The target is desulfoferrodoxin, from the Terrabacteria group: MQKLDLFKCDVCGNIIQTIIIGGGELVCCGQPMNRLEIKTKEDAMLEKHVPIFTKTEDGKDEIRVGEVLHPMKEEHHIVFIEAISEDKNNMQLKYLHSDEEPKMIFNKTSEKMIARELCNIHGLWEGEND

The starting binder is a nanobody: QVQLQESGGGLVQAGGSLRLSCAASGRTFSRHAMGWFRQAPGKEREFVAAIRPGRAFTKYVDSVKGRFTISRDNSKNTVYLEMNSLKPEDTAVYYCGALRKDSITLTSDEAYAYWGQGTQVTVSS

In silico complex, binder last:
């Protein structure tokens, strides 16, 4: 268990993110919560799911999901995007609605940044800037 | 892997009741959220009801709330749909589905990895 890990209760569907690691077991609905794992092997989906660091037209830092923009429909969309500093001391999260583009303007807080996104169908995906 | 088989469909008069069953085989039934979907002729498959492994955690499409009840019996590897106050617009093939491990939504048919063959429900006026 690491800072900013995401956990899901398979009984009720709650998802939580760790903020401070105290060393205990996370329990929801009478059973251990399961850590969400980074998806790594959906070749047809990598182009739409791996978040990519880019610039807006006016030069602001932006994360987009993904190389090919992911669809944003009520039944299938990106729920949120996170921008995380390498040391995990800064995190920015944008909750997305299905009528928005899968994009997030963020403040660069370290040379190496990590982006994560959660798709309501295909789970948790991660990318990093070059 | 989960294999699913629906049963309990049939012809019923408007205002009547039916109880559908979905029998599952496979070692992981108790860990899957389960859903019922339906497809009328010429329409896309639509969400009806879902139940998480925690039996109290259910979801329904608005048009069936108060009339339909989803339940599950993990000891029998079976999910049920009790349908009351049936209407002609409830006429459809009803499908049982098991949720993908990594999906968080219950209401999209794309979220479901395994499907049964379907059972016909016909509600006459």
């Amino acid at each position: 268990m690491q800072k900013l890990d995401l956990f899901k209760c398979d009984v009720c569907g709650n998802i939580i993110q760790t903020i401070i690691i105290g060393g205990g077991e996370l329990v929801c609905c009478g059973q251990p919560m399961n850590r969400l794992e980074i998806k790594t092997k959906e070749d047809a989906m990598l182009e739409k799911h791996v978040p990519i660091f880019t610039k807006t037209e006016d030069g602001k830092d932006e994360i987009r999901v993904g190389e090919v923009l992911h669809p944003m429909k009520e039944e299938h969309h990106i729920v949120f995007i996170e921008a995380i500093s390498e040391d995990k001391n800064n995190m920015q999260l944008k909750y997305l609605h299905s009528d928005e583009e899968p994009k997030m303007i963020f403040n660069k807080t370290s040379e190496k940044m990590i982006a994560r996104e959660l798709c309501n169908i295909h789970g948790l995906w991660e990318g990093e800037n070059d | 892997q989960v294999q699913l088989q629906e049963s309990g469909g049939g012809l019923v008069q408007a205002g009547g009741s039916l109880r559908l069953s979905c029998a599952a085989s496979g070692r992981t039934f108790s860990r899957h959220a389960m859903g019922w979907f339906r497809q009328a002729p010429g329409k896309e498959r639509e969400f009806v009801a879902a139940i998480r492994p925690g039996r109290a955690f259910t979801k329904y499409v608005d048009s069936v709330k108060g009339r339909f009840t989803i339940s599950r019996d993990n000891s029998k590897n079976t999910v049920y749909l009790e349908m009351n106050s049936l209407k002609p617009e409830d006429t459809a093939v009803y499908y049982c589905g098991a949720l993908r491990k990594d999906s968080i939504t219950l209401t999209s048919d794309e979220a479901y990895a395994y499907w049964g063959q379907g059972t016909q429900v016909t509600v006459s006026s």

The site spans Lys8, Gly13 and Ile15 in the target's strands, along with loop residues that include Asp10 to Cys12, Gln31, Lys39, Glu75, His76 and Asn120 to Gly123. The nanobody, numbered sequentially, initially meets it through CDR2 and CDR3. Nothing here is measured; every structure and outcome is a prediction.

## Candidate 1: I104F

Would you keep I104F or drop it?

Result: Drop it; predicted binding suffers greatly. In CDR3, Ile104 rests against the target's Lys8, Ile15 and Leu118 and makes a backbone hydrogen bond with Asn120. With phenylalanine, no reliable complex emerges. The ring may be hard to accommodate in this starting design.

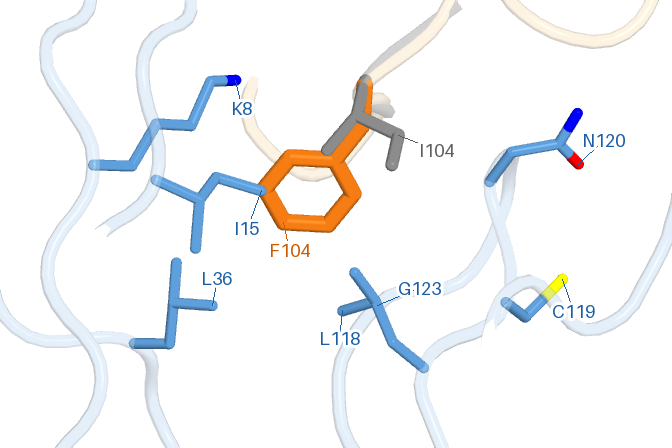
I104F near the target's Lys8, Ile15 and Leu118, with the old side chain gray, the new one orange and target residues blue. Dashes in these pictures mark polar contacts in a single prediction; a bond that most other predictions lack is treated as absent in the text.

## Candidate 2: I104Y

Will the target be bound less tightly after I104Y?

Result: Yes, far less tightly, the prediction says. Tyrosine replaces the same isoleucine with a ring and a hydroxyl, and the binder again finds no convincing placement.

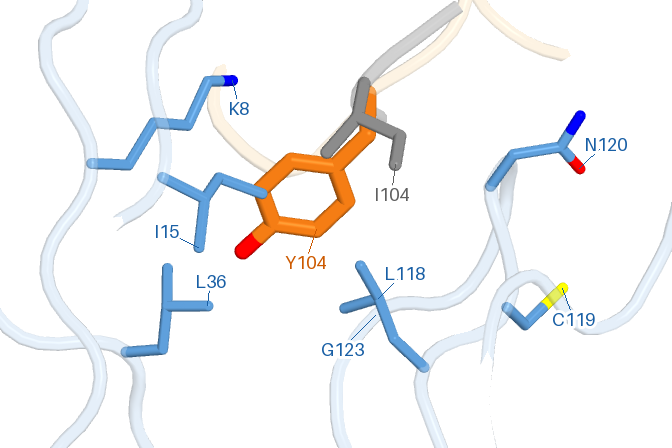
I104Y near the target's Lys8, Ile15 and Leu118.

## Candidate 3: P53Y, I104F, A111G

Could P53Y, I104F and A111G together boost affinity?

Result: Yes, predicted affinity rises, and this becomes the baseline. In CDR2, Pro53 lay against the target's Asp10, whereas Tyr53 lies against Val11. Phe104 keeps isoleucine's contacts and also reaches Leu36 and Gly123. Gly111 in CDR3, like the alanine, only grazes Ile121.

Elsewhere, the binder's Gly54 gains a backbone hydrogen bond with Val11, and Lys101 a salt bridge with Asp10. Its Arg100 loses a like-charge encounter with Lys39 and bonds to the Ile121 backbone. Since I104F alone fares badly, context evidently matters, but no single mutation can take the credit.

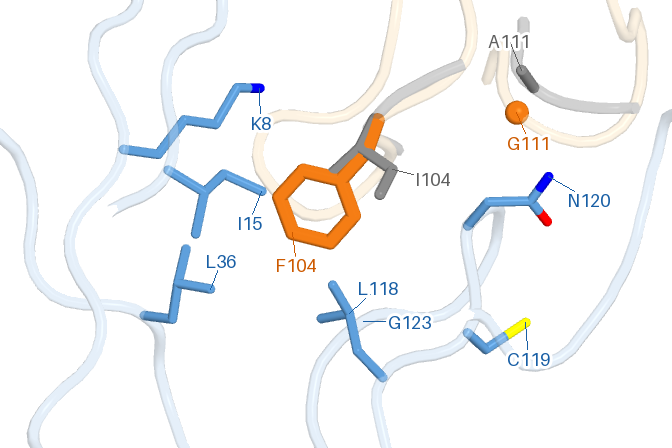
I104F and A111G, with the target's Lys8, Ile15, Leu36 and Leu118.

## Candidate 4: G54F

Does G54F weaken the binder's hold?

Result: Yes, the modelled hold is reduced. Gly54 in CDR2 bonds backbone to backbone with the target's Val11, and the phenylalanine variant has no dependable pose. So close an approach may leave little room for a side chain.

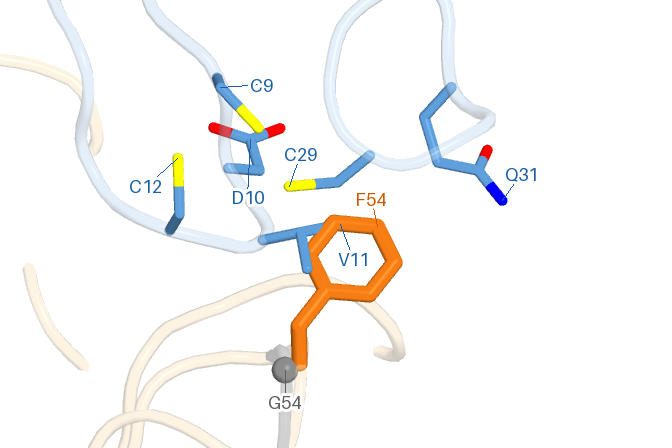
G54F laid onto the baseline's pose, near the target's Val11, Cys12 and Cys29.

## Candidate 5: E110K

Is E110K one to keep or to drop?

Result: Drop it; predicted binding suffers. Glu110 in CDR3 hydrogen-bonds to the target's His76, while lysine merely leans on Ile121. The lost bond or the new positive charge could be responsible, and this candidate cannot separate them.

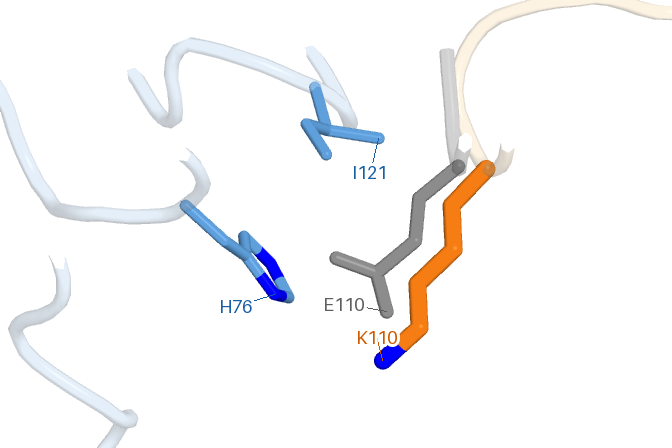
E110K beside the target's His76 and Ile121.

## Candidate 6: R31I, R52S, D102S

Will binding be less tight after R31I, R52S and D102S?

Result: Yes, it is predicted to be much less tight. Arg31 in CDR1 hydrogen-bonds to the target's Gln31, Arg52 in CDR2 to the Cys12 backbone, and Asp102 in CDR3 forms a salt bridge with Lys39. With shorter, uncharged replacements, no credible complex appears, and we cannot say which loss matters most.

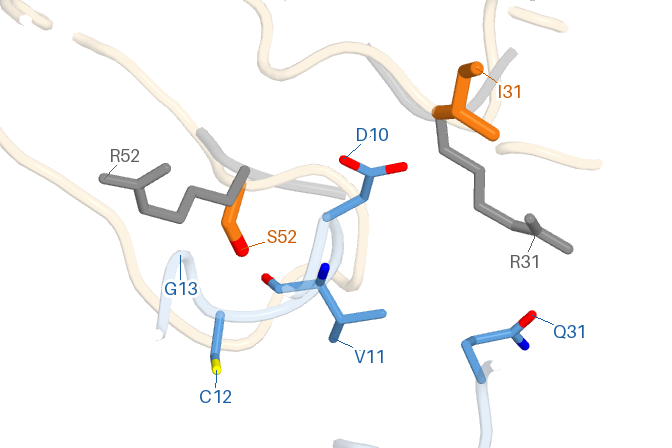
R52S and R31I laid onto the baseline's pose, near the target's Asp10, Cys12 and Gln31.

## Candidate 7: G111D

Could G111D strengthen binding?

Result: No, it is expected to weaken binding sharply. Gly111 hardly meets the target's Ile121, so lost contacts do not explain why the pose becomes uncertain. Perhaps aspartate's bulk or charge disturbs CDR3.

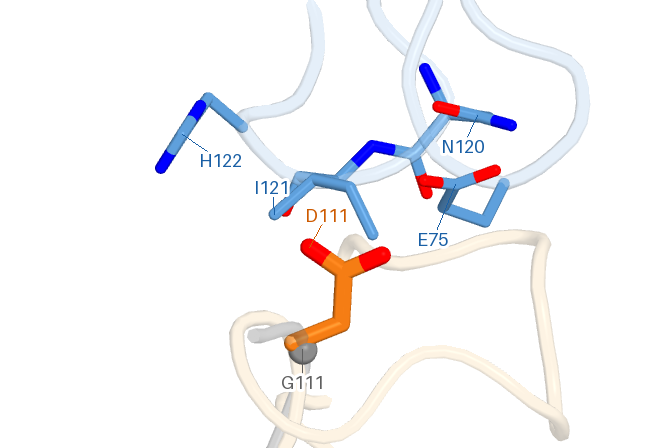
G111D laid onto the baseline's pose, near the target's Glu75, Ile121 and His122.

## Candidate 8: D102V, S103F, F104V

Do D102V, S103F and F104V loosen the binder's grip?

Result: Yes, the computed grip is far weaker. In the baseline, Asp102 pairs with the target's Lys39, Ser103 hydrogen-bonds with Lys8 and Asn120, and Phe104 sits against Ile15 and Leu118. The variant cannot be placed with confidence. An entirely hydrophobic stretch probably suits these polar partners poorly, though the mutations are not tested separately.

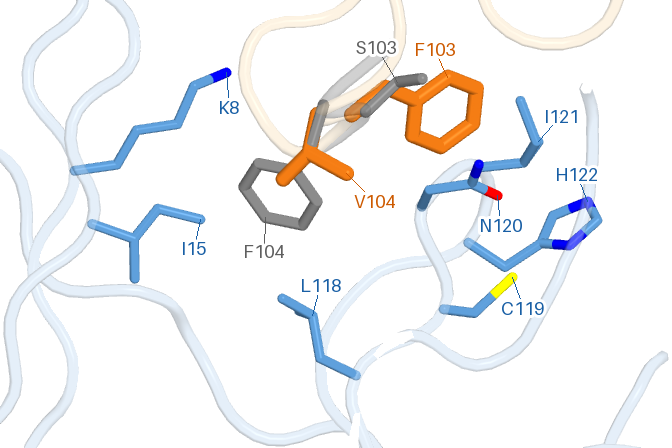
F104V and S103F near the target's Lys8, Ile15, Asn120 and Ile121.

## Candidate 9: R31N, Y53F, R100E

Would you keep or drop the combination of R31N, Y53F and R100E?

Result: Drop it; predicted binding falls steeply. The mutations shorten the residue contacting the target's Asp10 and Gln31, remove the hydroxyl from the ring on Val11, and reverse the charge of the residue bonded to Ile121. No trustworthy pose remains. Losing positive charge near Asp10 may contribute, but the blame cannot be divided.

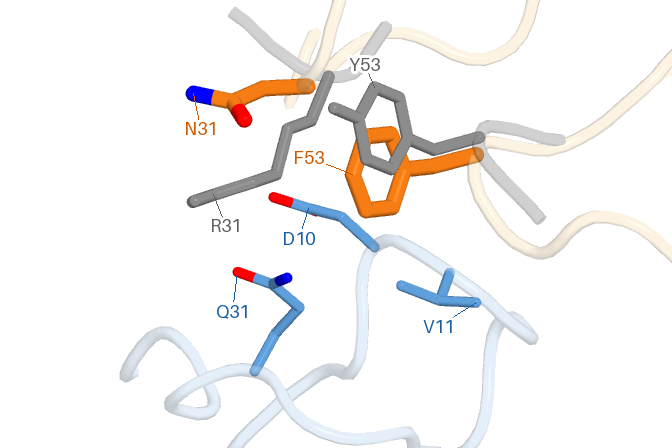
Y53F and R31N laid onto the baseline's pose, near the target's Asp10, Val11 and Gln31.

## Candidate 10: Y53N

Will the target be held less tightly after Y53N?

Result: Yes, far less tightly in the model. Tyr53 covers the target's Val11, and with asparagine the binder has no clear placement. A small polar amide is plausibly a poor substitute for a ring against that hydrophobic side chain.

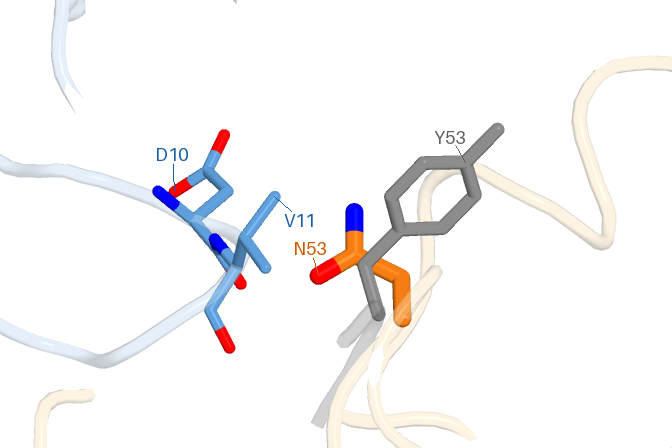
Y53N beside the target's Asp10 and Val11.

## Candidate 11: F104N

Could F104N raise affinity?

Result: Yes, computed affinity improves, and Asn104 enters the baseline. It gives up the ring's contacts with the target's Leu36, Leu118 and Gly123, but still touches Lys8 and Ile15 and keeps the backbone bond with Asn120. It also hydrogen-bonds to the Gly13 backbone, while the binder's Tyr53 gains a backbone bond with Asp10. A well-placed polar group seems to be worth more here than extra hydrophobic coverage.

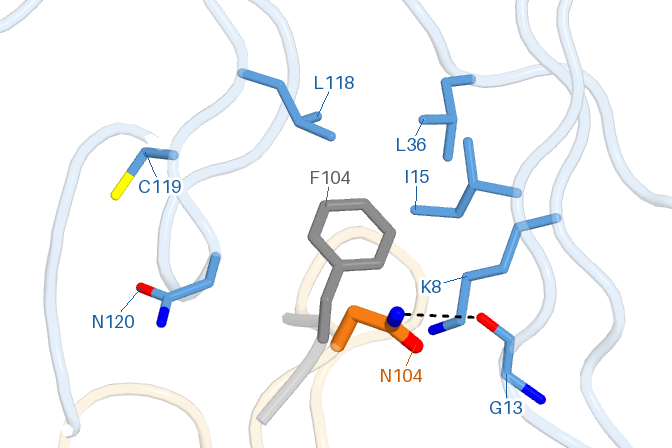
F104N among the target's Lys8, Gly13, Ile15 and Asn120.

## Candidate 12: G54E

Does G54E reduce the binder's hold?

Result: Yes, the predicted hold is greatly reduced. Glutamate replaces the glycine bonded to the target's Val11 backbone, and no reliable complex is found. Both a ring and an acid now fare badly here, which suggests a need for glycine's small size or backbone freedom.

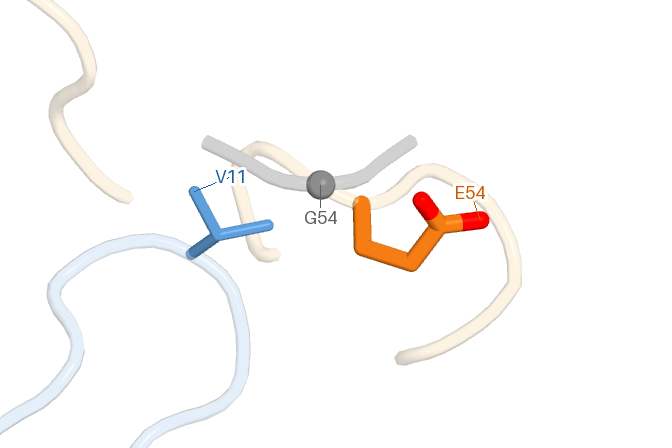
G54E beside the target's Val11.

## Candidate 13: R100Y, S103G, T105V

Should we keep or drop R100Y, S103G and T105V together?

Result: Drop them; modelled binding suffers badly. In CDR3, Tyr100 touches the target's Ile121 without arginine's hydrogen bond. Gly103 keeps the backbone bond to Lys8 but loses serine's bonds to Asn120 and Ile121. Val105 rests on Glu75, Asn120 and Ile121, without threonine's backbone bond to Asn120.

The binder's Lys101 also loses its salt bridge with Asp10, and Asn104 its packing on Lys8 and Ile15, though Glu110 gains a salt bridge with Lys73. The polar network appears to unravel, with no single culprit established.

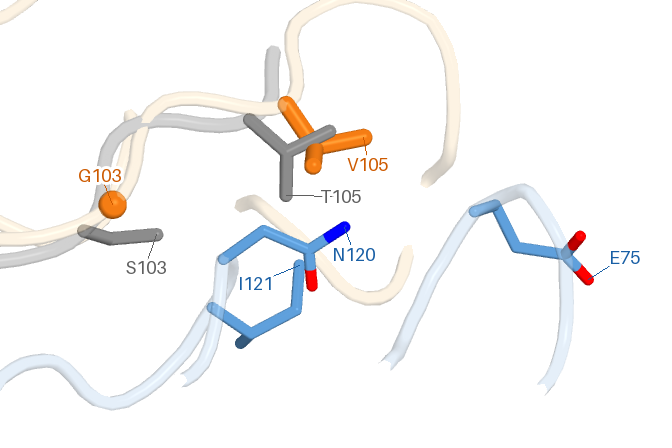
T105V and S103G near the target's Glu75, Asn120 and Ile121.

## Candidate 14: E110L

Will the target be bound less tightly after E110L?

Result: No, predicted binding is about equally tight, and the baseline keeps Glu110. Leucine loses the hydrogen bond to the target's His76 and only brushes that residue and Ile121. The bond therefore looks dispensable, so the earlier cost of E110K may come from lysine's positive charge.

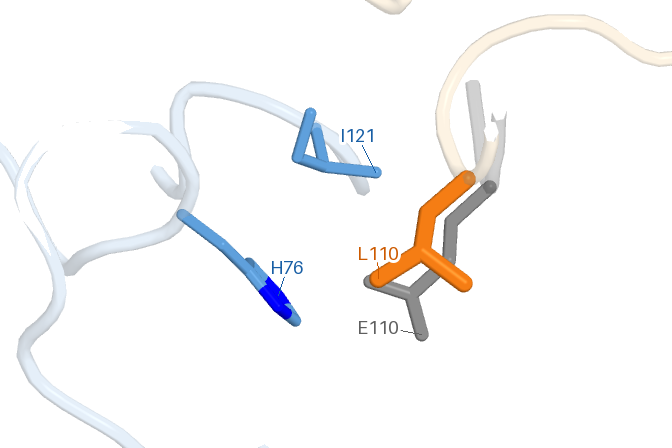
E110L beside the target's His76 and Ile121.

## Candidate 15: K101E

Could K101E boost binding?

Result: No, binding is expected to drop sharply. Lys101 in CDR3 forms a salt bridge with the target's Asp10 and a backbone hydrogen bond to Lys8. The glutamate variant has no convincing pose, probably because an attraction to Asp10 becomes a repulsion.

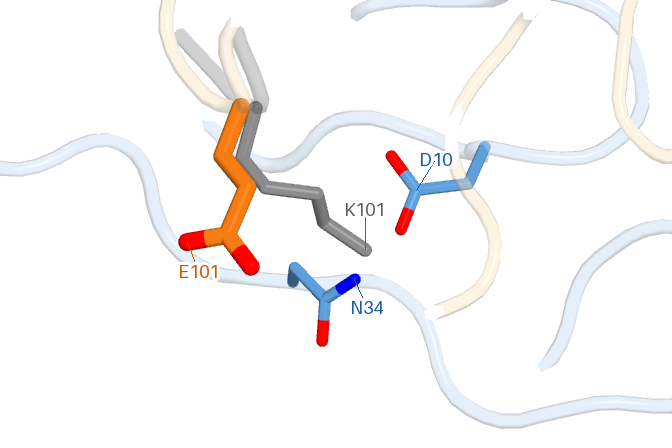
K101E near the target's Asp10 and Asn34.

## Candidate 16: T105G

Does T105G weaken the hold on the target?

Result: No, the modelled hold becomes firmer, and Gly105 joins the baseline. Glycine gives up threonine's packing on the target's Asn120 and Ile121 but keeps the backbone bond with Asn120. The contacts alone do not explain the gain; glycine may let CDR3 settle with less strain.

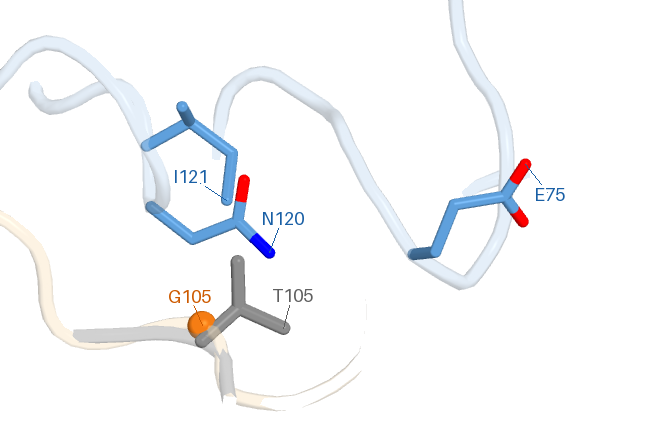
T105G near the target's Glu75, Asn120 and Ile121.

## Candidate 17: G54W

Would you keep G54W or let it go?

Result: Let it go; predicted binding is far poorer. Trp54 reaches the target's Cys29 but loses the backbone bond with Val11. The binder's Arg31 shifts toward Val11 and Cys29, giving up its salt bridge with Asp10 and its packing on Gln31. Bulk at position 54 appears to displace neighbouring contacts as well.

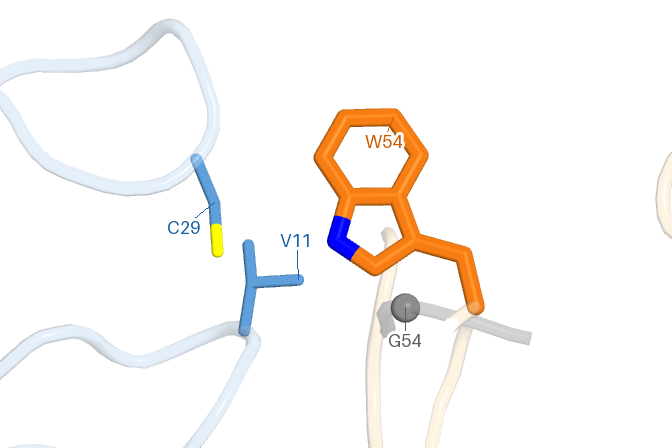
G54W beside the target's Val11 and Cys29.

## Candidate 18: T107S

Will binding be less tight after T107S?

Result: No, it is predicted to stay about the same, and the baseline keeps Thr107. Either side chain at this CDR3 position only skims the target's Glu75, so the missing methyl group probably matters little.

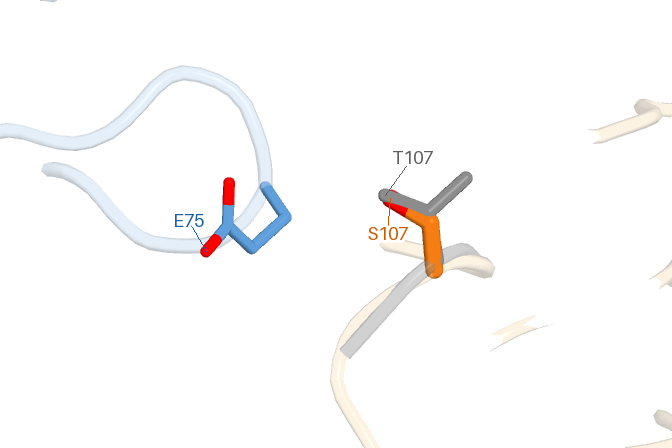
T107S beside the target's Glu75.

## What the predictions favor

The best design is candidate 16, which differs from the start by P53Y, I104N, T105G and A111G. Its predicted binding is far better than the start's, with moderate confidence in the modelled interface.

Its sequence is: QVQLQESGGGLVQAGGSLRLSCAASGRTFSRHAMGWFRQAPGKEREFVAAIRYGRAFTKYVDSVKGRFTISRDNSKNTVYLEMNSLKPEDTAVYYCGALRKDSNGLTSDEGYAYWGQGTQVTVSS

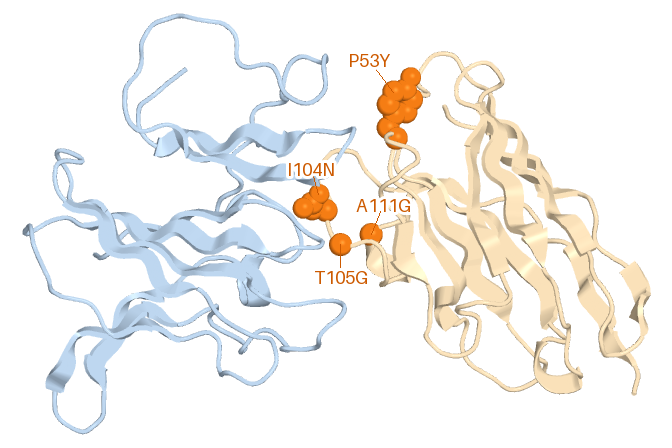
The whole final complex, with the target pale blue, the binder pale orange and side chains that differ from the start as orange spheres.

Around the target's Asp10 to Cys12, the predictions favor positive charge facing Asp10, from the binder's Lys101 and Arg31, and hydrophobic cover for Val11, from Tyr53 and Phe57. Position 54 does best as glycine, bonded to the Val11 backbone.

In CDR3, they favor hydrogen bonding over bulk: Asn104 reaches the target's Gly13 backbone, and Gly105 pairs with Asn120. The binder's Arg52, Arg100, Asp102 and Ser103 supply polar contacts with Cys12, Ile121, Lys39 and Asn120, respectively, although they are only ever mutated in groups.

Binder positions 107 and 110 tolerate serine and leucine, respectively. The predictions argue against large side chains at 54, asparagine at 53, acids at 101 or 111, lysine at 110, and wholesale replacement of CDR3's polar residues with hydrophobic ones.